Changing a minibinder against a Caenorhabditis BTB domain-containing protein

Target sequence: MDEIPIGDVCYEDFALLLSTFYPDPVFPNDRTVEKLLEMGRRFLDPFVIKVTEQLYLISNNSLIENEKMLWLADEYGMSKLLEKCVRRINTVEKAKKLKKSKEYKTLSDATKLKVYERLMNFI

Starting binder: SQADLFVELMAEEWRELMEERGEPPSEEEVRRFARRARRSVERGLRRLRRRIAGLSPERQEQMVFAFYLIVAKQFYELLQRMRAAAQ

Predicted structure:
């Protein structure tokens, strides 16, 4: 409990460790983040999903569009990212862009309601 | 910092486990856990950064994030063992 077992790790060890935990290792970037989230869900590791949310997706290191980001937040249960994405919808133009997107059509009813409530704040 | 945020997430996961077990930690116990976690994370990051210093800045950032994911998986497995040991 009082010790966190973080040992010495080298570059070659990272690749091996990653392949040991995931049969098809994927390094994190905007092209692979969805696969990382799916692996976290499939292997029942919610902390990996939370770390991906907080350290990668929220930190603005990502260039993913808000519509896709909202979809990821909805699909993988990333509530803080979801709130951020909804708050970013702060103009009629952004709301129209979202409504036209393929991502909007597949959002959960709960998330669609949050978007609707957000839109009512500026119409 | 990124390390500060990661340690905060670790401490929150640990607090939730202890609450689930009916042993909610005091704020001082949480701070002590976070200090230990920070020392371990910072040590690992320092060792990693020395080994990857020859990579491009973009690749270094990718490797640092991979470090956090590996530690996150190891930590979650530790928490699961603690949960099982209470049986």
């Amino acid at each position: 409990m009082d010790e966190i077992p973080i040992g010495d790790v080298c570059y070659e060890d990272f690749a091996l460790l990653l392949s040991t935990f995931y049969p098809d290792p994927v390094f994190p970037n905007d092209r692979t983040v969805e696969k990382l989230l799916e692996m976290g869900r499939r292997f029942l590791d919610p902390f990996v999903i939370k770390v991906t949310e907080q350290l990668y997706l929220i930190s603005n290191n990502s260039l993913i569009e808000n519509e896709k980001m909202l979809w990821l937040a909805d699909e993988y249960g990333m509530s803080k990212l979801l709130e951020k994405c909804v708050r970013r919808i702060n103009t009629v133009e952004k709301a129209k862009k979202l409504k036209k997107s393929k991502e909007y059509k597949t959002l959960s009813d709960a998330t669609k309601l949050k978007v609707y409530e957000r839109l009512m704040n500026f119409i | 910092s990124q390390a500060d945020l990661f340690v905060e997430l670790m401490a929150e996961e640990w607090r939730e486990l202890m609450e689930e077990r009916g042993e909610p930690p005091s704020e001082e116990e949480v701070r002590r856990f976070a200090r230990r976690a920070r020392r371990s994370v910072e040590r690992g990051l320092r060792r990693l950064r020395r080994r990857i210093a020859g990579l491009s800045p973009e690749r270094q950032e990718q490797m640092v994030f991979a470090f956090y994911l590996i530690v996150a998986k190891q930590f979650y497995e530790l928490l699961q063992r603690m949960r099982a040991a209470a049986q």

All structures and effects here are computed predictions, not measurements.

1. The first variant changes binder residues R51M and M63V. R51 (helix 2) grazes target Y11 and E12, while M63 (helix 3) rests against target Y11, F14 and F27. The predicted verdict is destabilizing for binding, so the starting design remains the parent. M51 meets Y11, but the shorter, branched V63 loses it, and the binder shifts position.

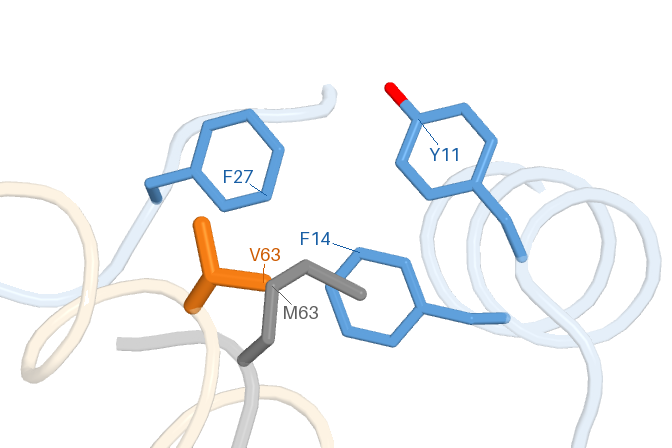
M63V beside target Y11, F14 and F27, with the old side chain gray, the new one orange and target residues blue. Dashes in these pictures mark polar contacts in a single prediction; some don't hold up in repeat predictions, and the text doesn't count them.

2. R51K and M63L change the same positions. Predicted binding barely moves, and the parent stays. K51 grazes the target as arginine did. L63 retains only target F14, but binder R59 and Q62 now reach target F27, perhaps compensating.

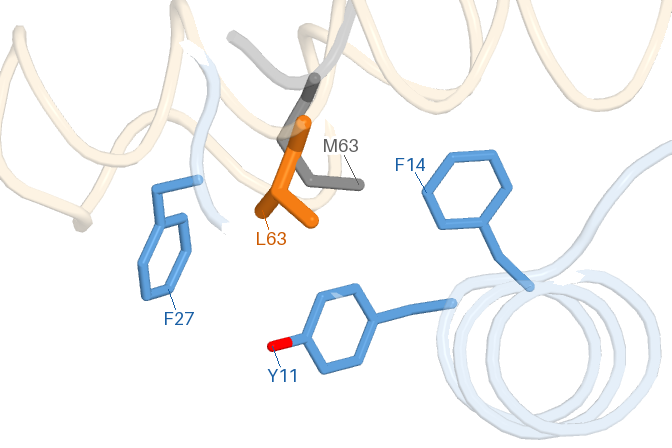
M63L beside target Y11, F14 and F27.

3. S40G (helix 2) removes a side chain lying against target I6, and F67Y (helix 3) changes one that skims target F14. The model suggests a tighter binder, which becomes the parent. G40 makes little contact, while Y67 meets target G7, V9 and F14 and hydrogen bonds to the G7 backbone. The added hydroxyl may help, though neither change is tested alone.

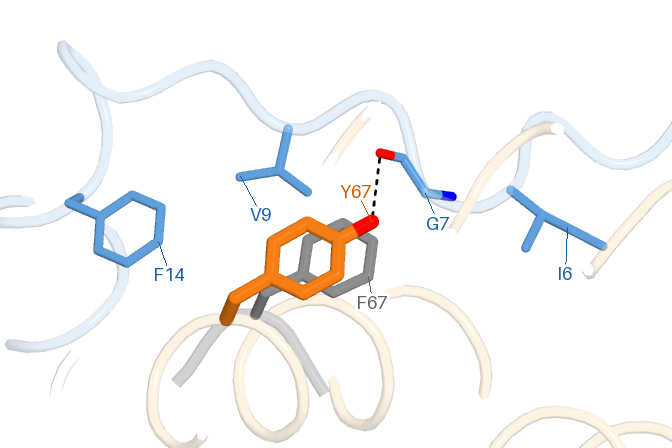
F67Y beside target I6, G7, V9 and F14.

4. L69W and L78S both lie in helix 3, where L69 touches target F21, P28 and L36, and L78 touches target I4. The predicted verdict is stabilizing, and both changes carry forward. W69 contacts target L36, M39 and V48 and hydrogen bonds to T52, while S78 only brushes target P5. Tryptophan plausibly suits this site by pairing a broad nonpolar ring with a hydrogen bond donor.

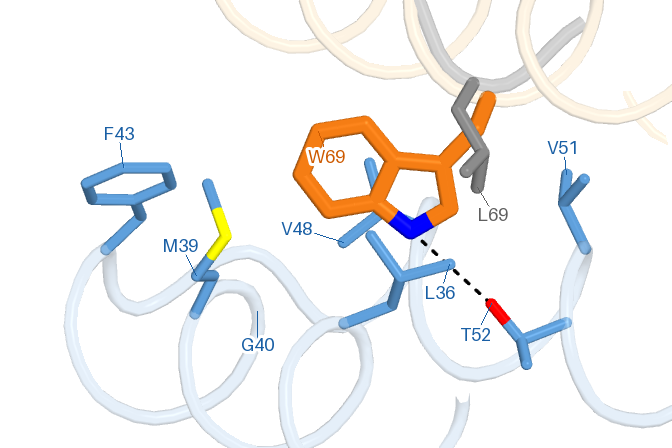
L69W beside target L36, M39, V48 and T52.

5. F6L (helix 1) changes a ring resting on target V51 and L55, and F33K (helix 2) changes one resting on target I4. The pair is predicted to impair binding severely, so the parent stays. The model finds no reliable placement for the binder. Shrinking one hydrophobic side chain and charging another could each be responsible.

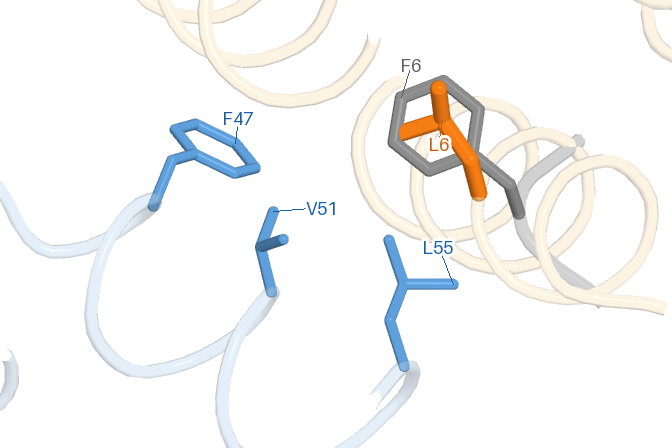
F6L beside target F47, V51 and L55.

6. M10R and E13D change helix 1 residues that both touch target F47, with E13 also forming a salt bridge to target K50. The variant is predicted to be a much looser binder and is dropped. Again, no convincing complex emerges. Arginine brings charge to a nonpolar contact, and aspartate is shorter and less helix-friendly than glutamate, so both are suspects.

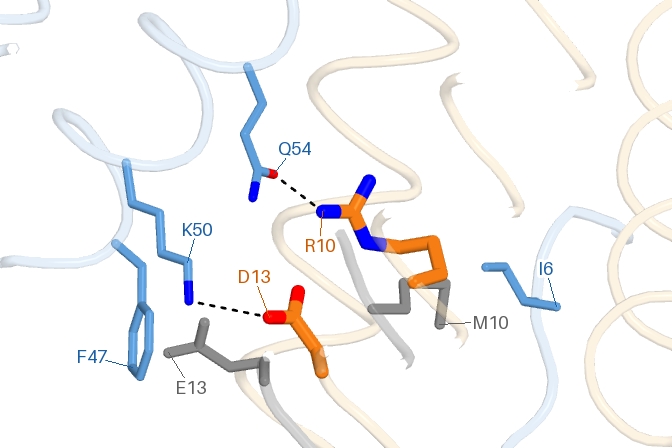
M10R and E13D beside target F47 and K50.

7. R59K and F65I lie in helix 3, where R59 leans on target F27 and F65 spans target P28, T52, L55 and Y56. The predicted verdict is strongly destabilizing, and the parent stays. K59 makes no lasting contact, and I65 keeps only P28. Isoleucine probably cannot cover the surface that the flat ring does.

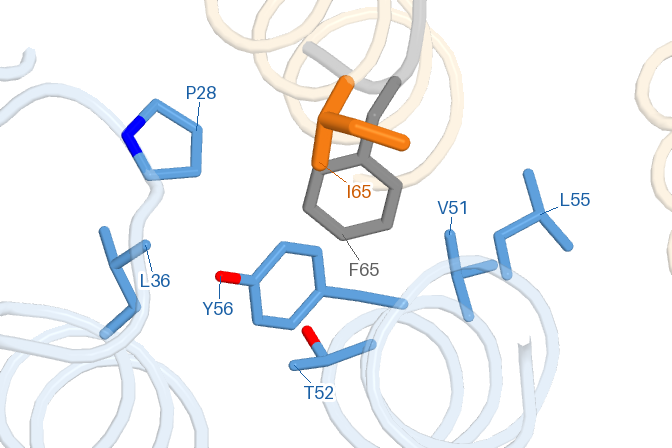
F65I beside target P28, T52, L55 and Y56.

8. R59Q changes the arginine on target F27, and W69L changes the tryptophan touching target L36, M39, V48 and T52. Together they are predicted to impair binding greatly, and neither is kept. Q59 loses steady contact, while L69 holds only L36 and cannot make the hydrogen bond. Both losses may contribute.

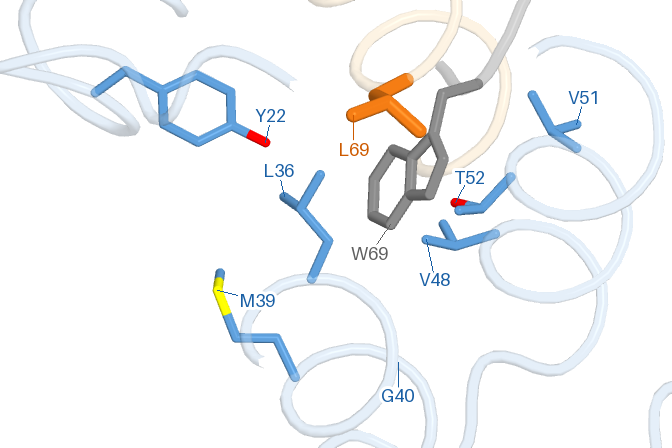
W69L beside target L36, M39, V48 and T52.

9. E13A changes the glutamate touching target F47 and K50, and R47F changes a helix 2 residue with no persistent target contact. The modelled binder is neither tighter nor looser, so the parent stays. A13 still touches target F47, and the binder's new phenylalanine meets target F14. Either the salt bridge is dispensable or the added ring offsets its loss.

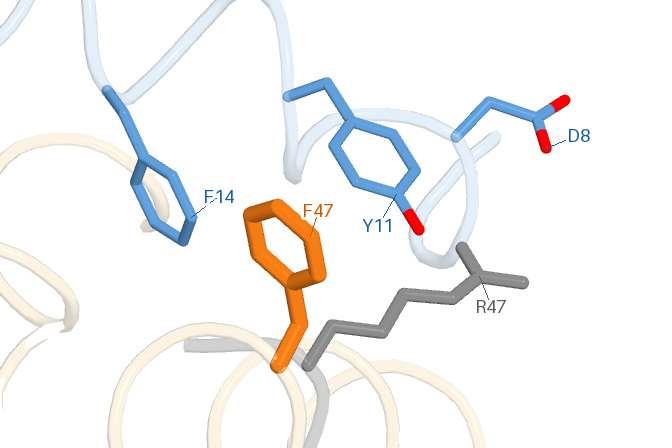
R47F beside target D8, Y11 and F14.

10. Q2S (helix 1) shortens a residue lying on target L55, and E61V (helix 3) changes one that grazes target N61. The predicted verdict is strongly destabilizing, and the variant is dropped. S2 scarcely reaches L55, V61 makes no steady contact, and binder Q62 leaves target P28. These modest losses do not readily explain so large an effect.

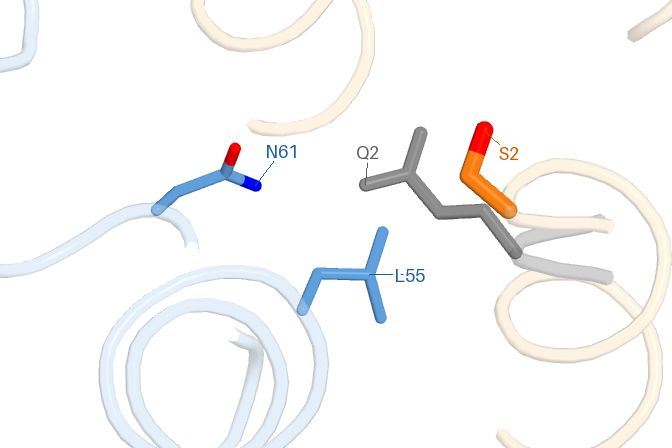
Q2S beside target L55 and N61.

11. L9F (helix 1) enlarges a residue among target F47, K50, V51 and Q54, and F75W (helix 3) enlarges one on target F47. The pair is predicted to impair binding badly, so the parent stays. F9 keeps the same neighbors, but W75 moves to target I4 and I6. The binder shifts and loses several helix 1 contacts, suggesting too much bulk around F47.

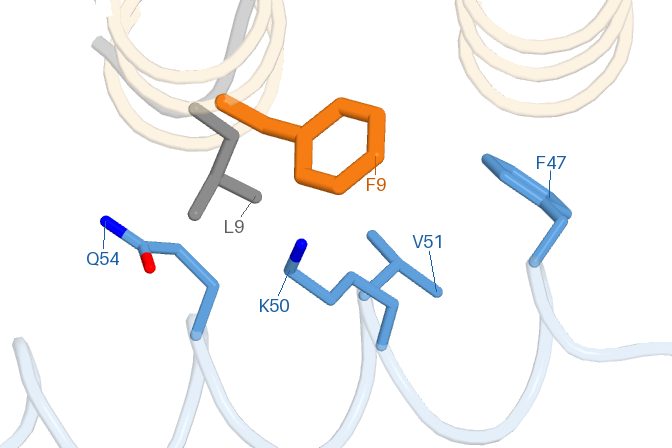
L9F beside target F47, K50, V51 and Q54, with the old binder superimposed on the new pose.

12. F65W enlarges the ring spanning target P28, T52, L55 and Y56, and S78A changes a serine that brushes target P5. The model suggests a far looser binder, which is discarded. A78 touches target I4 and P5, while W65 trades target T52 for N61, and binder Q62 loses target P28. Together with F65I, this hints that phenylalanine fits position 65 closely.

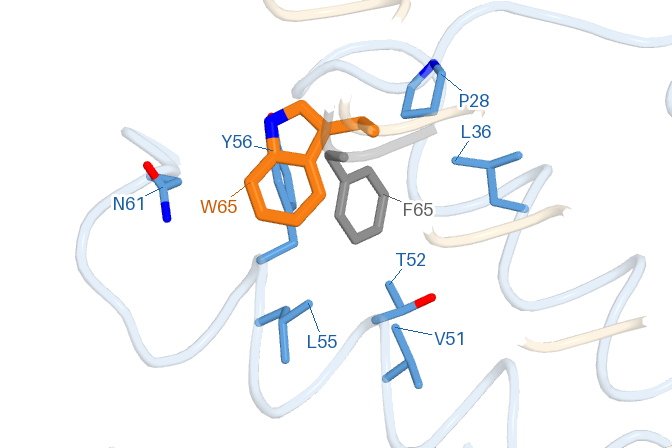
F65W beside target P28, T52, L55, Y56 and N61.

13. W69L again changes the ring touching target L36, M39, V48 and T52, now with Y76W, a helix 3 position against target D45, P46 and F47. The predicted verdict is destabilizing, and the parent stays. W76 preserves those contacts and adds a hydrogen bond to the target L44 backbone. L69 again keeps only L36, making it the likelier cause.

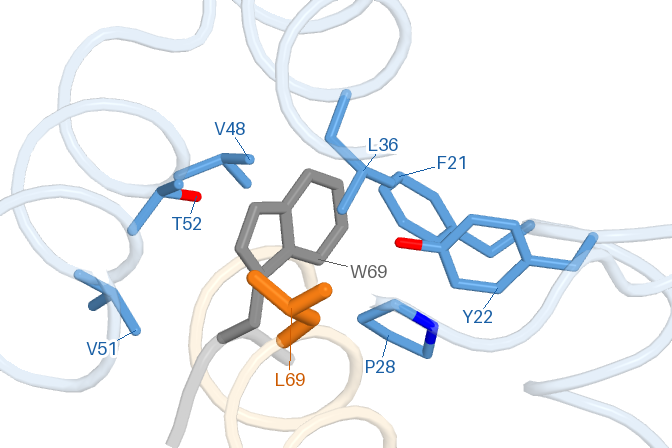
W69L beside target L36, V48 and T52.

14. E13D shortens the glutamate touching target F47 and K50, and R43N (helix 2) changes a residue that skims target D8. The pair is predicted to impair binding severely and is dropped. The binder cannot be placed with confidence. Both aspartate variants behave this way while the alanine variant does not, so poor helix formation or a misplaced charge seems likelier than simple loss of the salt bridge.

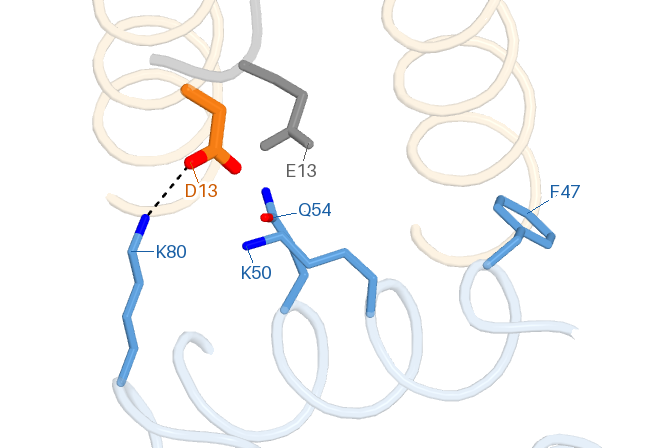
E13D beside target F47, K50 and Q54.

15. I70W and V71Y enlarge helix 3 neighbors, with I70 touching target F14 and V71 grazing target V9. The modelled binder is neither tighter nor looser, so the parent stays. W70 spreads across target V9, D13, F14 and L17, and Y71 hydrogen bonds to the target I6 backbone, while binder W14 loses target I4. More contact here brings no clear predicted gain.

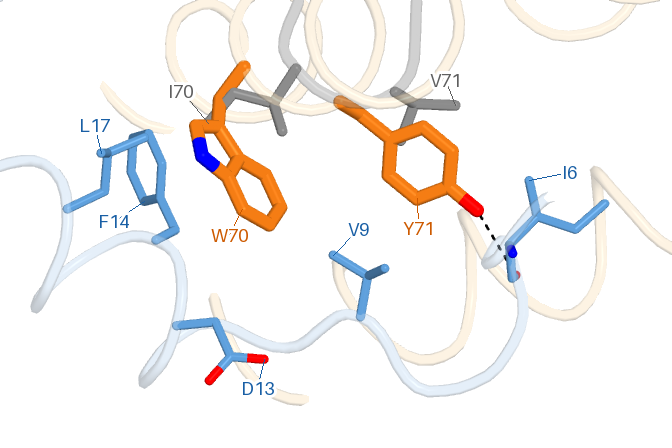
I70W and V71Y beside target I6, V9, D13, F14 and L17.

16. W69L changes the tryptophan at target L36, M39, V48 and T52, alongside I70L at target F14. The predicted verdict is strongly destabilizing, and the parent stays. L70 adds target L17 and F21, but L69 retains only L36, and binder Q62 leaves target F27 and P28. Three different pairings now point to the value of W69.

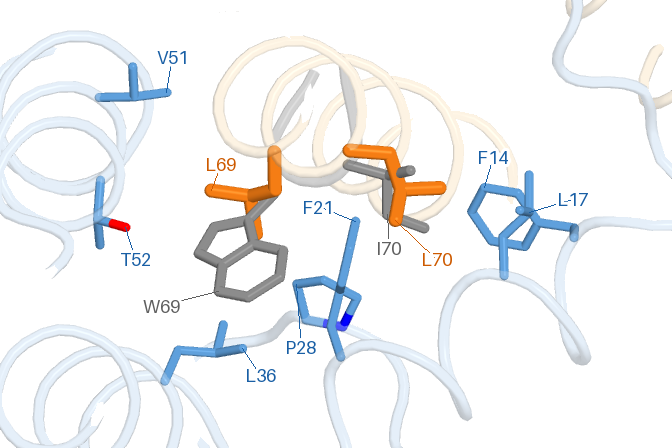
W69L and I70L beside target F14, L17, F21, L36 and T52.

17. I70G removes the side chain on target F14, and Y76W changes the ring against target D45, P46 and F47. The pair is predicted to improve binding and becomes the parent. G70 makes no steady contact, while W76 keeps its neighbors and again hydrogen bonds to the target L44 backbone. That bond may pay off with W69 present, although glycine's share is unknown.

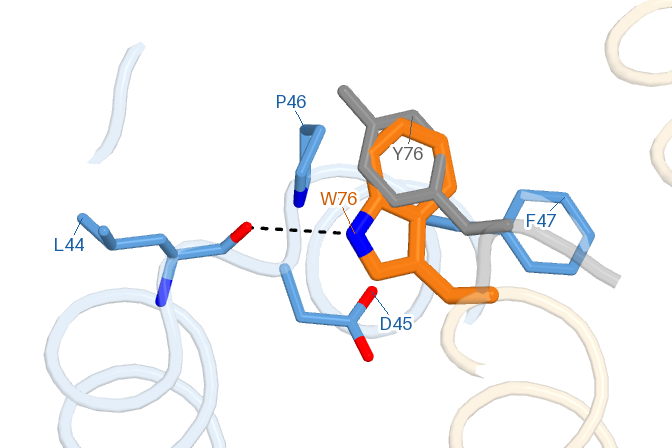
Y76W beside target L44, D45, P46 and F47.

The best design carries S40G, F67Y, L69W, I70G, Y76W and L78S. It has a confidently modelled interface and is predicted to bind far better than the start.

Final binder: SQADLFVELMAEEWRELMEERGEPPSEEEVRRFARRARRGVERGLRRLRRRIAGLSPERQEQMVFAYYWGVAKQFWESLQRMRAAAQ

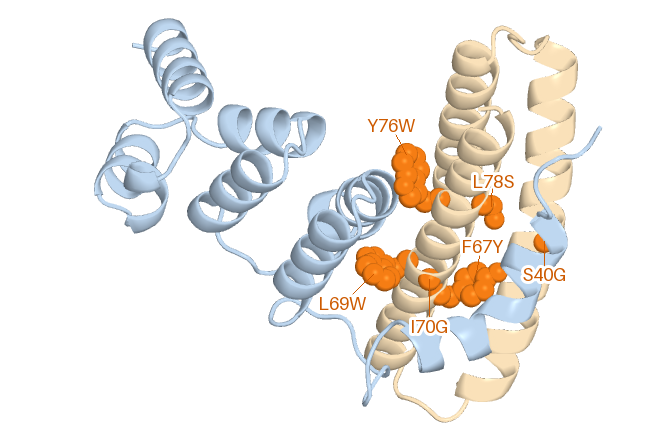
The final complex, with the target pale blue, the binder pale orange and side chains that differ from the start as orange spheres.

The predictions favor a largely hydrophobic interface carried by binder helices 1 and 3. The best supported choice is tryptophan at 69, against target L36, M39 and V48 and hydrogen bonded to T52. They also favor phenylalanine at 65, across target P28, T52, L55 and Y56, and tryptophan at 76, reaching the target L44 backbone. Binder F6, L9, M10 and F75 supply nonpolar cover around target F47, V51 and L55, while R59 lies against target F27. Position 70 needs no large side chain.

Since all changes come in pairs, individual credit remains an inference. With that limit, the predictions argue against leucine at 69, aspartate at 13, resizing F65, replacing R59, enlarging L9 and F75 together, and putting charge at hydrophobic positions 10 or 33.